# Side-chain replacements in a minibinder against a *Clostridium botulinum* spore protein

The starting design was a 91-residue minibinder that laid its first two helices across strands and neighbouring loops of small, acid-soluble spore protein H 1 from *Clostridium botulinum*. All structures were predicted, and each effect came from comparing computed interfaces rather than from measurement.

Target sequence: MDASRASQLINSKASYVYCKGKPVIIKSVDESSKMATVQSVDNGATMIAPLNDIRESGVINNQNS

Starting design: PSRREDLEAFALDMIEFARYHAPELAKSPRMFRLSIFIWMEQLAARGLDEYVVIFFDEQERLAREYGASPEFLEIIEEARRRFEEIRRARQ

Predicted complex (target, then binder):
Amino acid sequence: MDASRASQLINSKASYVYCKGKPVIIKSVDESSKMATVQSVDNGATMIAPLNDIRESGVINNQNS
Amino acid sequence: PSRREDLEAFALDMIEFARYHAPELAKSPRMFRLSIFIWMEQLAARGLDEYVVIFFDEQERLAREYGASPEFLEIIEEARRRFEEIRRARQ
Repeated sequence: MDASRASQLINSKASYVYCKGKPVIIKSVDESSKMATVQSVDNGATMIAPLNDIRESGVINNQNS
Repeated sequence: PSRREDLEAFALDMIEFARYHAPELAKSPRMFRLSIFIWMEQLAARGLDEYVVIFFDEQERLAREYGASPEFLEIIEEARRRFEEIRRARQ
């Protein structure tokens, strides 16, 4: 996921981002390391994940909104 | 499943997650430090002290495997000391 896009999704109303297939909420983004702090929707665990491992829910071609 | 089994699955899931992302974390001492403390605090808050120790040992092993600078080992030692303080405060 792109860092600019991930920053737009922090605590987002679009809560359907996924890390390794698990639903997470982006809490913060570190652009220089290309990592994000995420919180698991399922169990509340807070973790650090690379942006490359974070995907939007099922969006294959991103239509700007 | 019992509450204990859910907590252990949570702990093992976190350890596996950290192992999977270790190469990326090894690129940034700042993000590594943040990850270590976030993990330790969450595990300790849930009474998973045994897994905190396992987690520290795993992180130290991974840091050595990736040839991390002494800075990474110092971060782990700092987290171990903080964990000891937390344990003592509960006694």

On binder helix 1, F17 lay against target C19, M47, I48 and A49, while D13 paired with target K22. On helix 2, M31, L34, S35 and I38 gathered around target I48.

## Substituting Y10, E25 and Y28

The first step changed the binder from F to Y at position 10, L to E at position 25 and S to Y at position 28, with a neutral predicted effect. Y10 still met target N43 and A45. E25 largely withdrew from target M35 while Y28 reached it, possibly compensating. The start remained the working design.

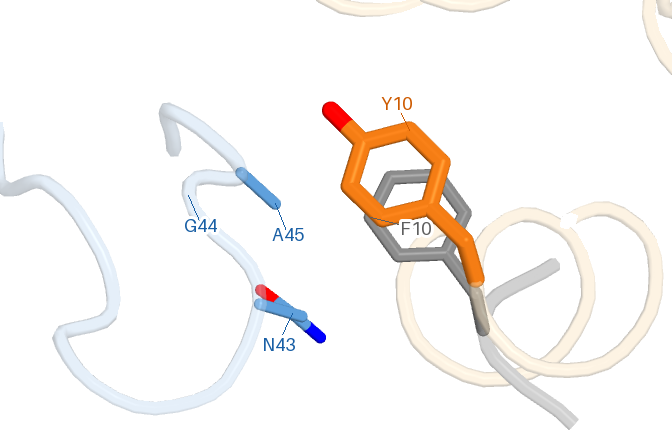
F to Y at position 10 near target N43, G44 and A45, with the old side chain gray, the new orange and the target blue. Only one of the repeated predictions is pictured each time, with dashes for its possible hydrogen bonds; only those that persist from model to model count as bonds in the text.

## Substituting W14 and K21

M to W at position 14 and H to K at position 21 were expected to reduce affinity greatly. M14 had skimmed target A45 and T46, and H21 had rested on target A49 and P50 while hydrogen-bonding to D53. The variant could not be placed reliably, leaving the cause unclear.

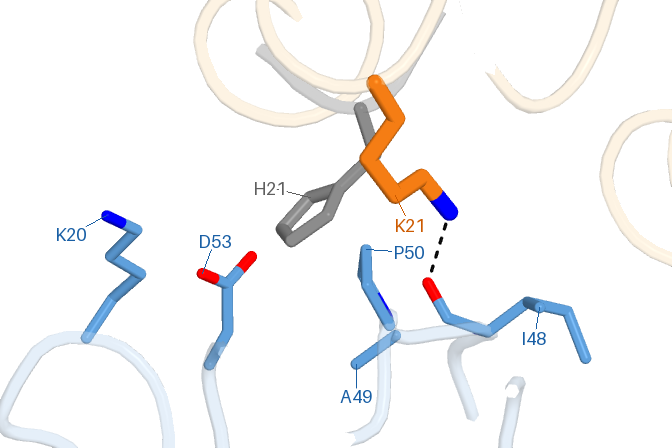
H to K at position 21, with target A49, P50 and D53.

## Substituting Y10 and E42

The predicted effect of F to Y at position 10 with Q to E at position 42 was negative. Q42 had hydrogen-bonded to the backbone of target T46. No dependable pose emerged, but the earlier tolerance of Y10 made E42 the likelier cause.

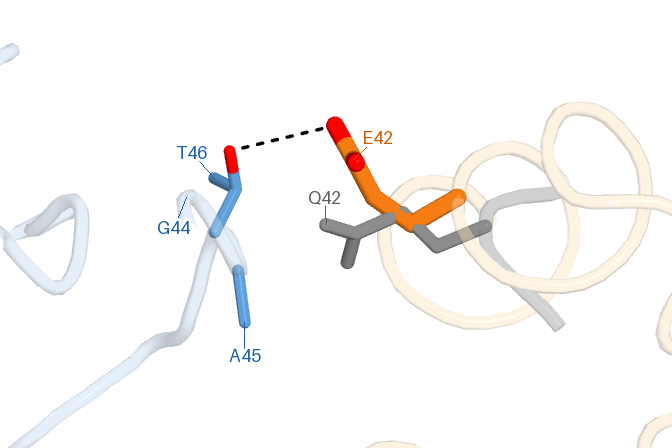
Q to E at position 42, with target A45 and T46.

## Substituting N17 and L38

F to N at position 17 and I to L at position 38 lowered predicted affinity. N17 traded a broad nonpolar contact for a hydrogen bond to target K20, and L38 moved from target I48 to M47. Poorer cover of I48 may have contributed.

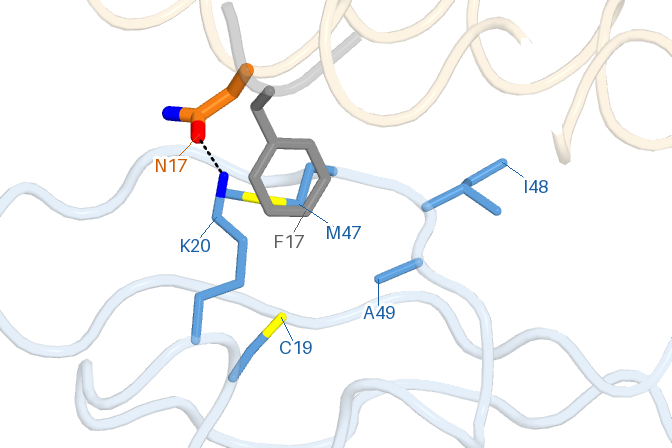
F to N at position 17, with target C19, K20 and I48.

## Substituting K20, E34 and V38

Y to K at position 20, L to E at position 34 and I to V at position 38 left expected affinity about level. Binder position 20 lost contact with target K20, while E34 exchanged target I48 for hydrogen bonds to target S28 and T37. The binder shifted, releasing F10, although its V38 still touched target T46 and I48.

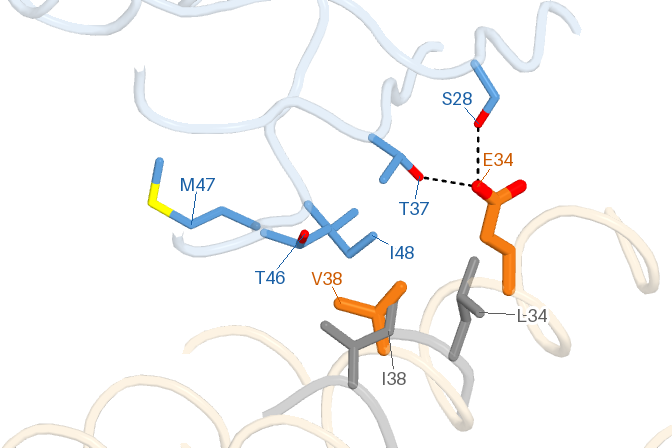
I to V at position 38 and L to E at position 34, with target S28, T37 and I48.

## Substituting K20, A35 and M39

Little change was predicted for Y to K at position 20, S to A at position 35 and W to M at position 39. The binder shifted similarly, disengaging positions 10 and 20. A35 and M39 both met target I48, perhaps balancing those losses.

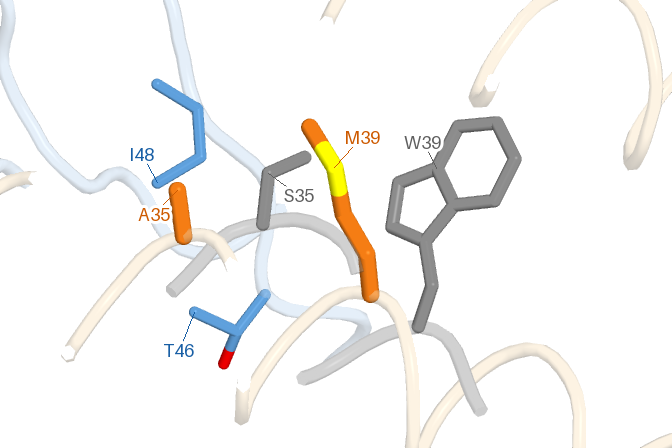
S to A at position 35 and W to M at position 39, with target T46 and I48.

## Substituting S10, N20 and H30

F to S at position 10, Y to N at position 20 and R to H at position 30 were together predicted to be neutral. None of the new residues engaged the target consistently, the salt bridge to target D30 vanished, and the pose moved. The contacts did not explain this tolerance.

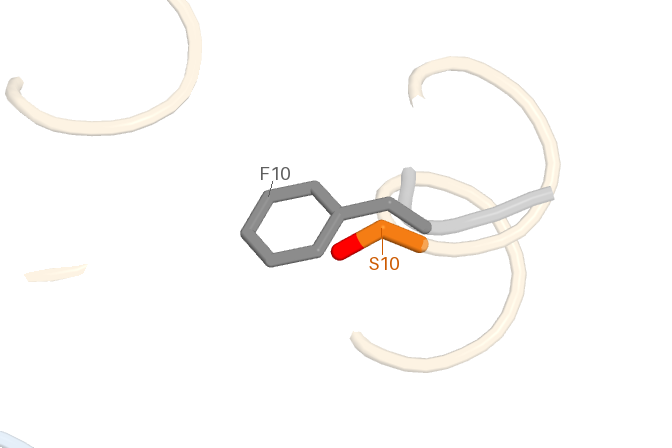
F to S at position 10, with the old binder superimposed on the new pose.

## Substituting W17, K28 and L46

F to W at position 17, S to K at position 28 and R to L at position 46 were expected to enhance affinity slightly, and entered the working design. The larger W17 ring reached target V38 but left I48, and K28 hydrogen-bonded to the backbone of target S33. Either could have helped; L46 made no lasting contact.

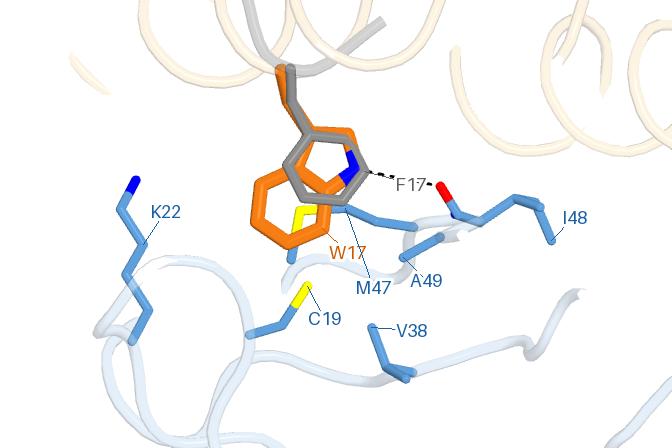
F to W at position 17, with target C19, V38 and M47.

## Substituting F17, K20 and V38

For W to F at position 17, Y to K at position 20 and I to V at position 38, the predicted effect was strongly negative. No trustworthy pose resulted. Shrinking these contacting side chains may have loosened the interface, although the same trio had been tolerated alongside binder E34.

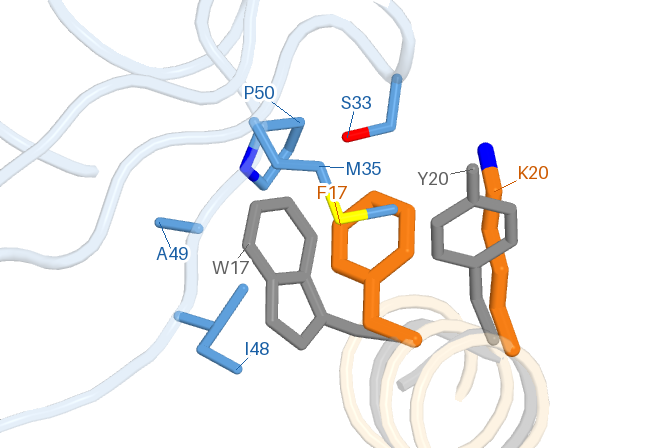
W to F at position 17 and Y to K at position 20, with target M35, I48 and P50 and the old binder superimposed on the new pose.

## Substituting D17 and A24

W to D at position 17 and E to A at position 24 scarcely altered predicted affinity and were not retained at this step. D17 formed salt bridges with target K20 and K22, plausibly offsetting the lost ring contacts. A24 only grazed target M35 and P50.

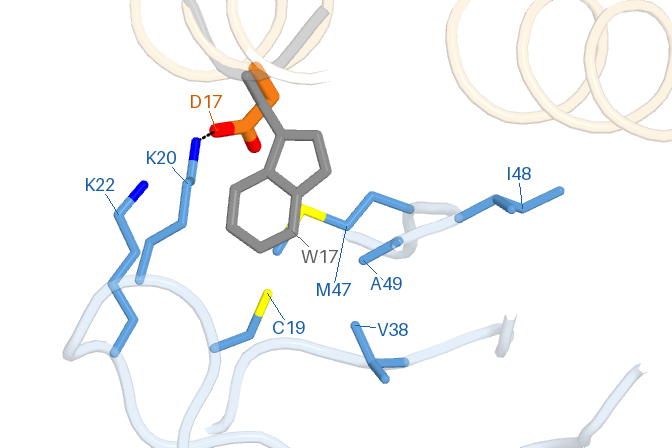
W to D at position 17, with target K20, K22 and M47.

## Substituting F21 and M39

H to F at position 21 and W to M at position 39 had a positive predicted effect, and both were kept. F21 gave up the hydrogen bond to target D53 but extended onto target C19 and K20. M39 touched target M47, as W39 had. The wider nonpolar contact of F21 was a plausible explanation, though untested alone.

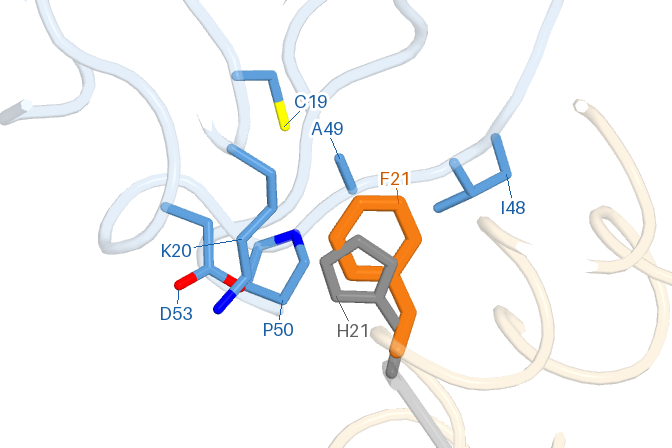
H to F at position 21, with target C19, K20, P50 and D53.

## Substituting R6, A24 and L55

D to R at position 6, E to A at position 24 and F to L at position 55 were expected to enhance affinity and were carried forward. R6 and L55 had no stable target partner, and A24 lost most contact with target P50, so the contacts left the gain unexplained.

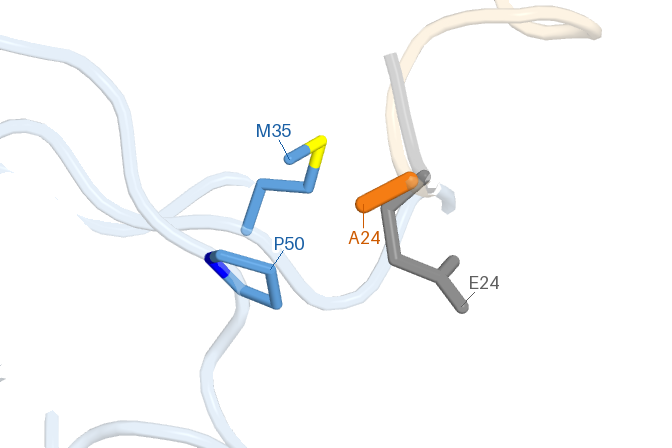
E to A at position 24, with target M35 and P50.

## Substituting D17 and S28

The predicted effect of W to D at position 17 with K to S at position 28 was slightly positive, and both joined the working design. D17 paired with target K20 and K22, while binder D13 lost its bridge to K22 and S28 lacked the bond to target S33. Binder M14 and M39 settled onto target M47, perhaps covering for the missing ring.

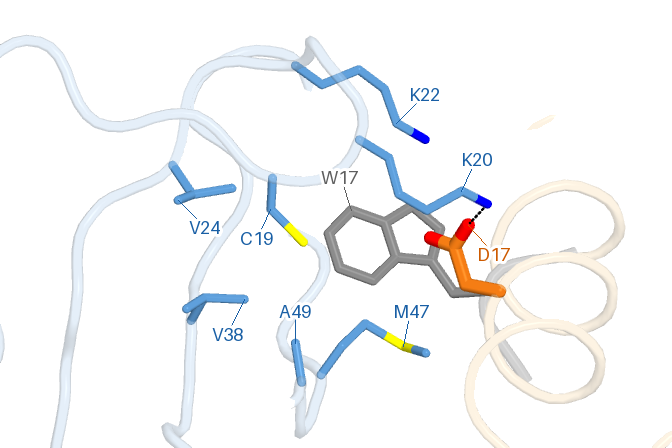
W to D at position 17, with target C19, K20, K22 and M47.

## Substituting W21, L24 and T31

F to W at position 21, A to L at position 24 and M to T at position 31 were expected to reduce affinity sharply. W21 and L24 broadened their contacts, but T31 lost target D30 and I48, and D17 lost target K22. Added bulk, the short polar T31, or both may have been responsible.

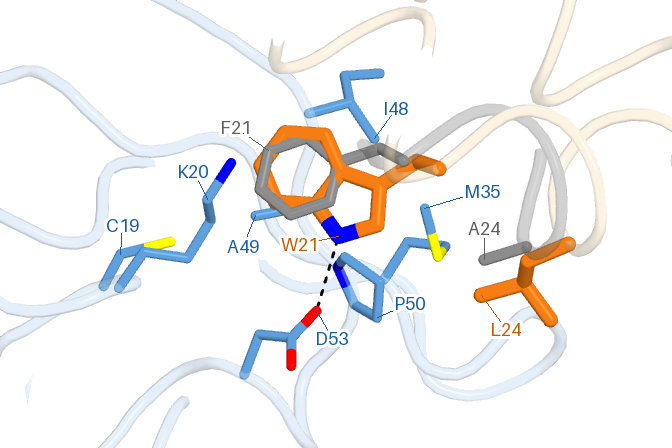
F to W at position 21 and A to L at position 24, with target M35, P50 and D53.

## The resulting design and what the predictions favored

The best design carried R6, D17, F21, A24, M39, L46 and L55. Its interface was confidently modelled, and its predicted advantage over the start was large.

Final sequence: PSRRERLEAFALDMIEDARYFAPALAKSPRMFRLSIFIMMEQLAALGLDEYVVILFDEQERLAREYGASPEFLEIIEEARRRFEEIRRARQ

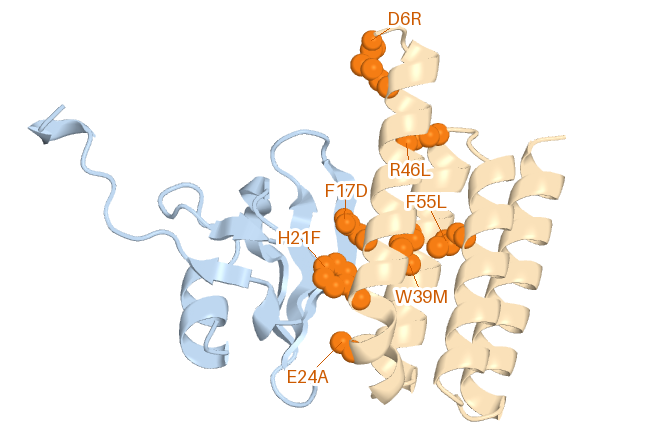
The final complex, with the target pale blue, the binder pale orange and side chains differing from the start as orange spheres.

Because replacements came in groups, individual preferences remained inferences. The predictions favored nonpolar cover of the target from T46 to P50, supplied by binder M14, F21, M31, L34, I38 and M39, with a small A24 at the edge and Q42 bonding to the target backbone. Binder position 17 suited either an aromatic ring over target C19 and M47 or an acid pairing with target K20 and K22. Binder positions 10, 20 and 30 appeared tolerant. The combinations to avoid were W14 with K21, Y10 with E42, N17 with L38, W21 with L24 and T31, and, in one background, binder F17 with K20 and V38.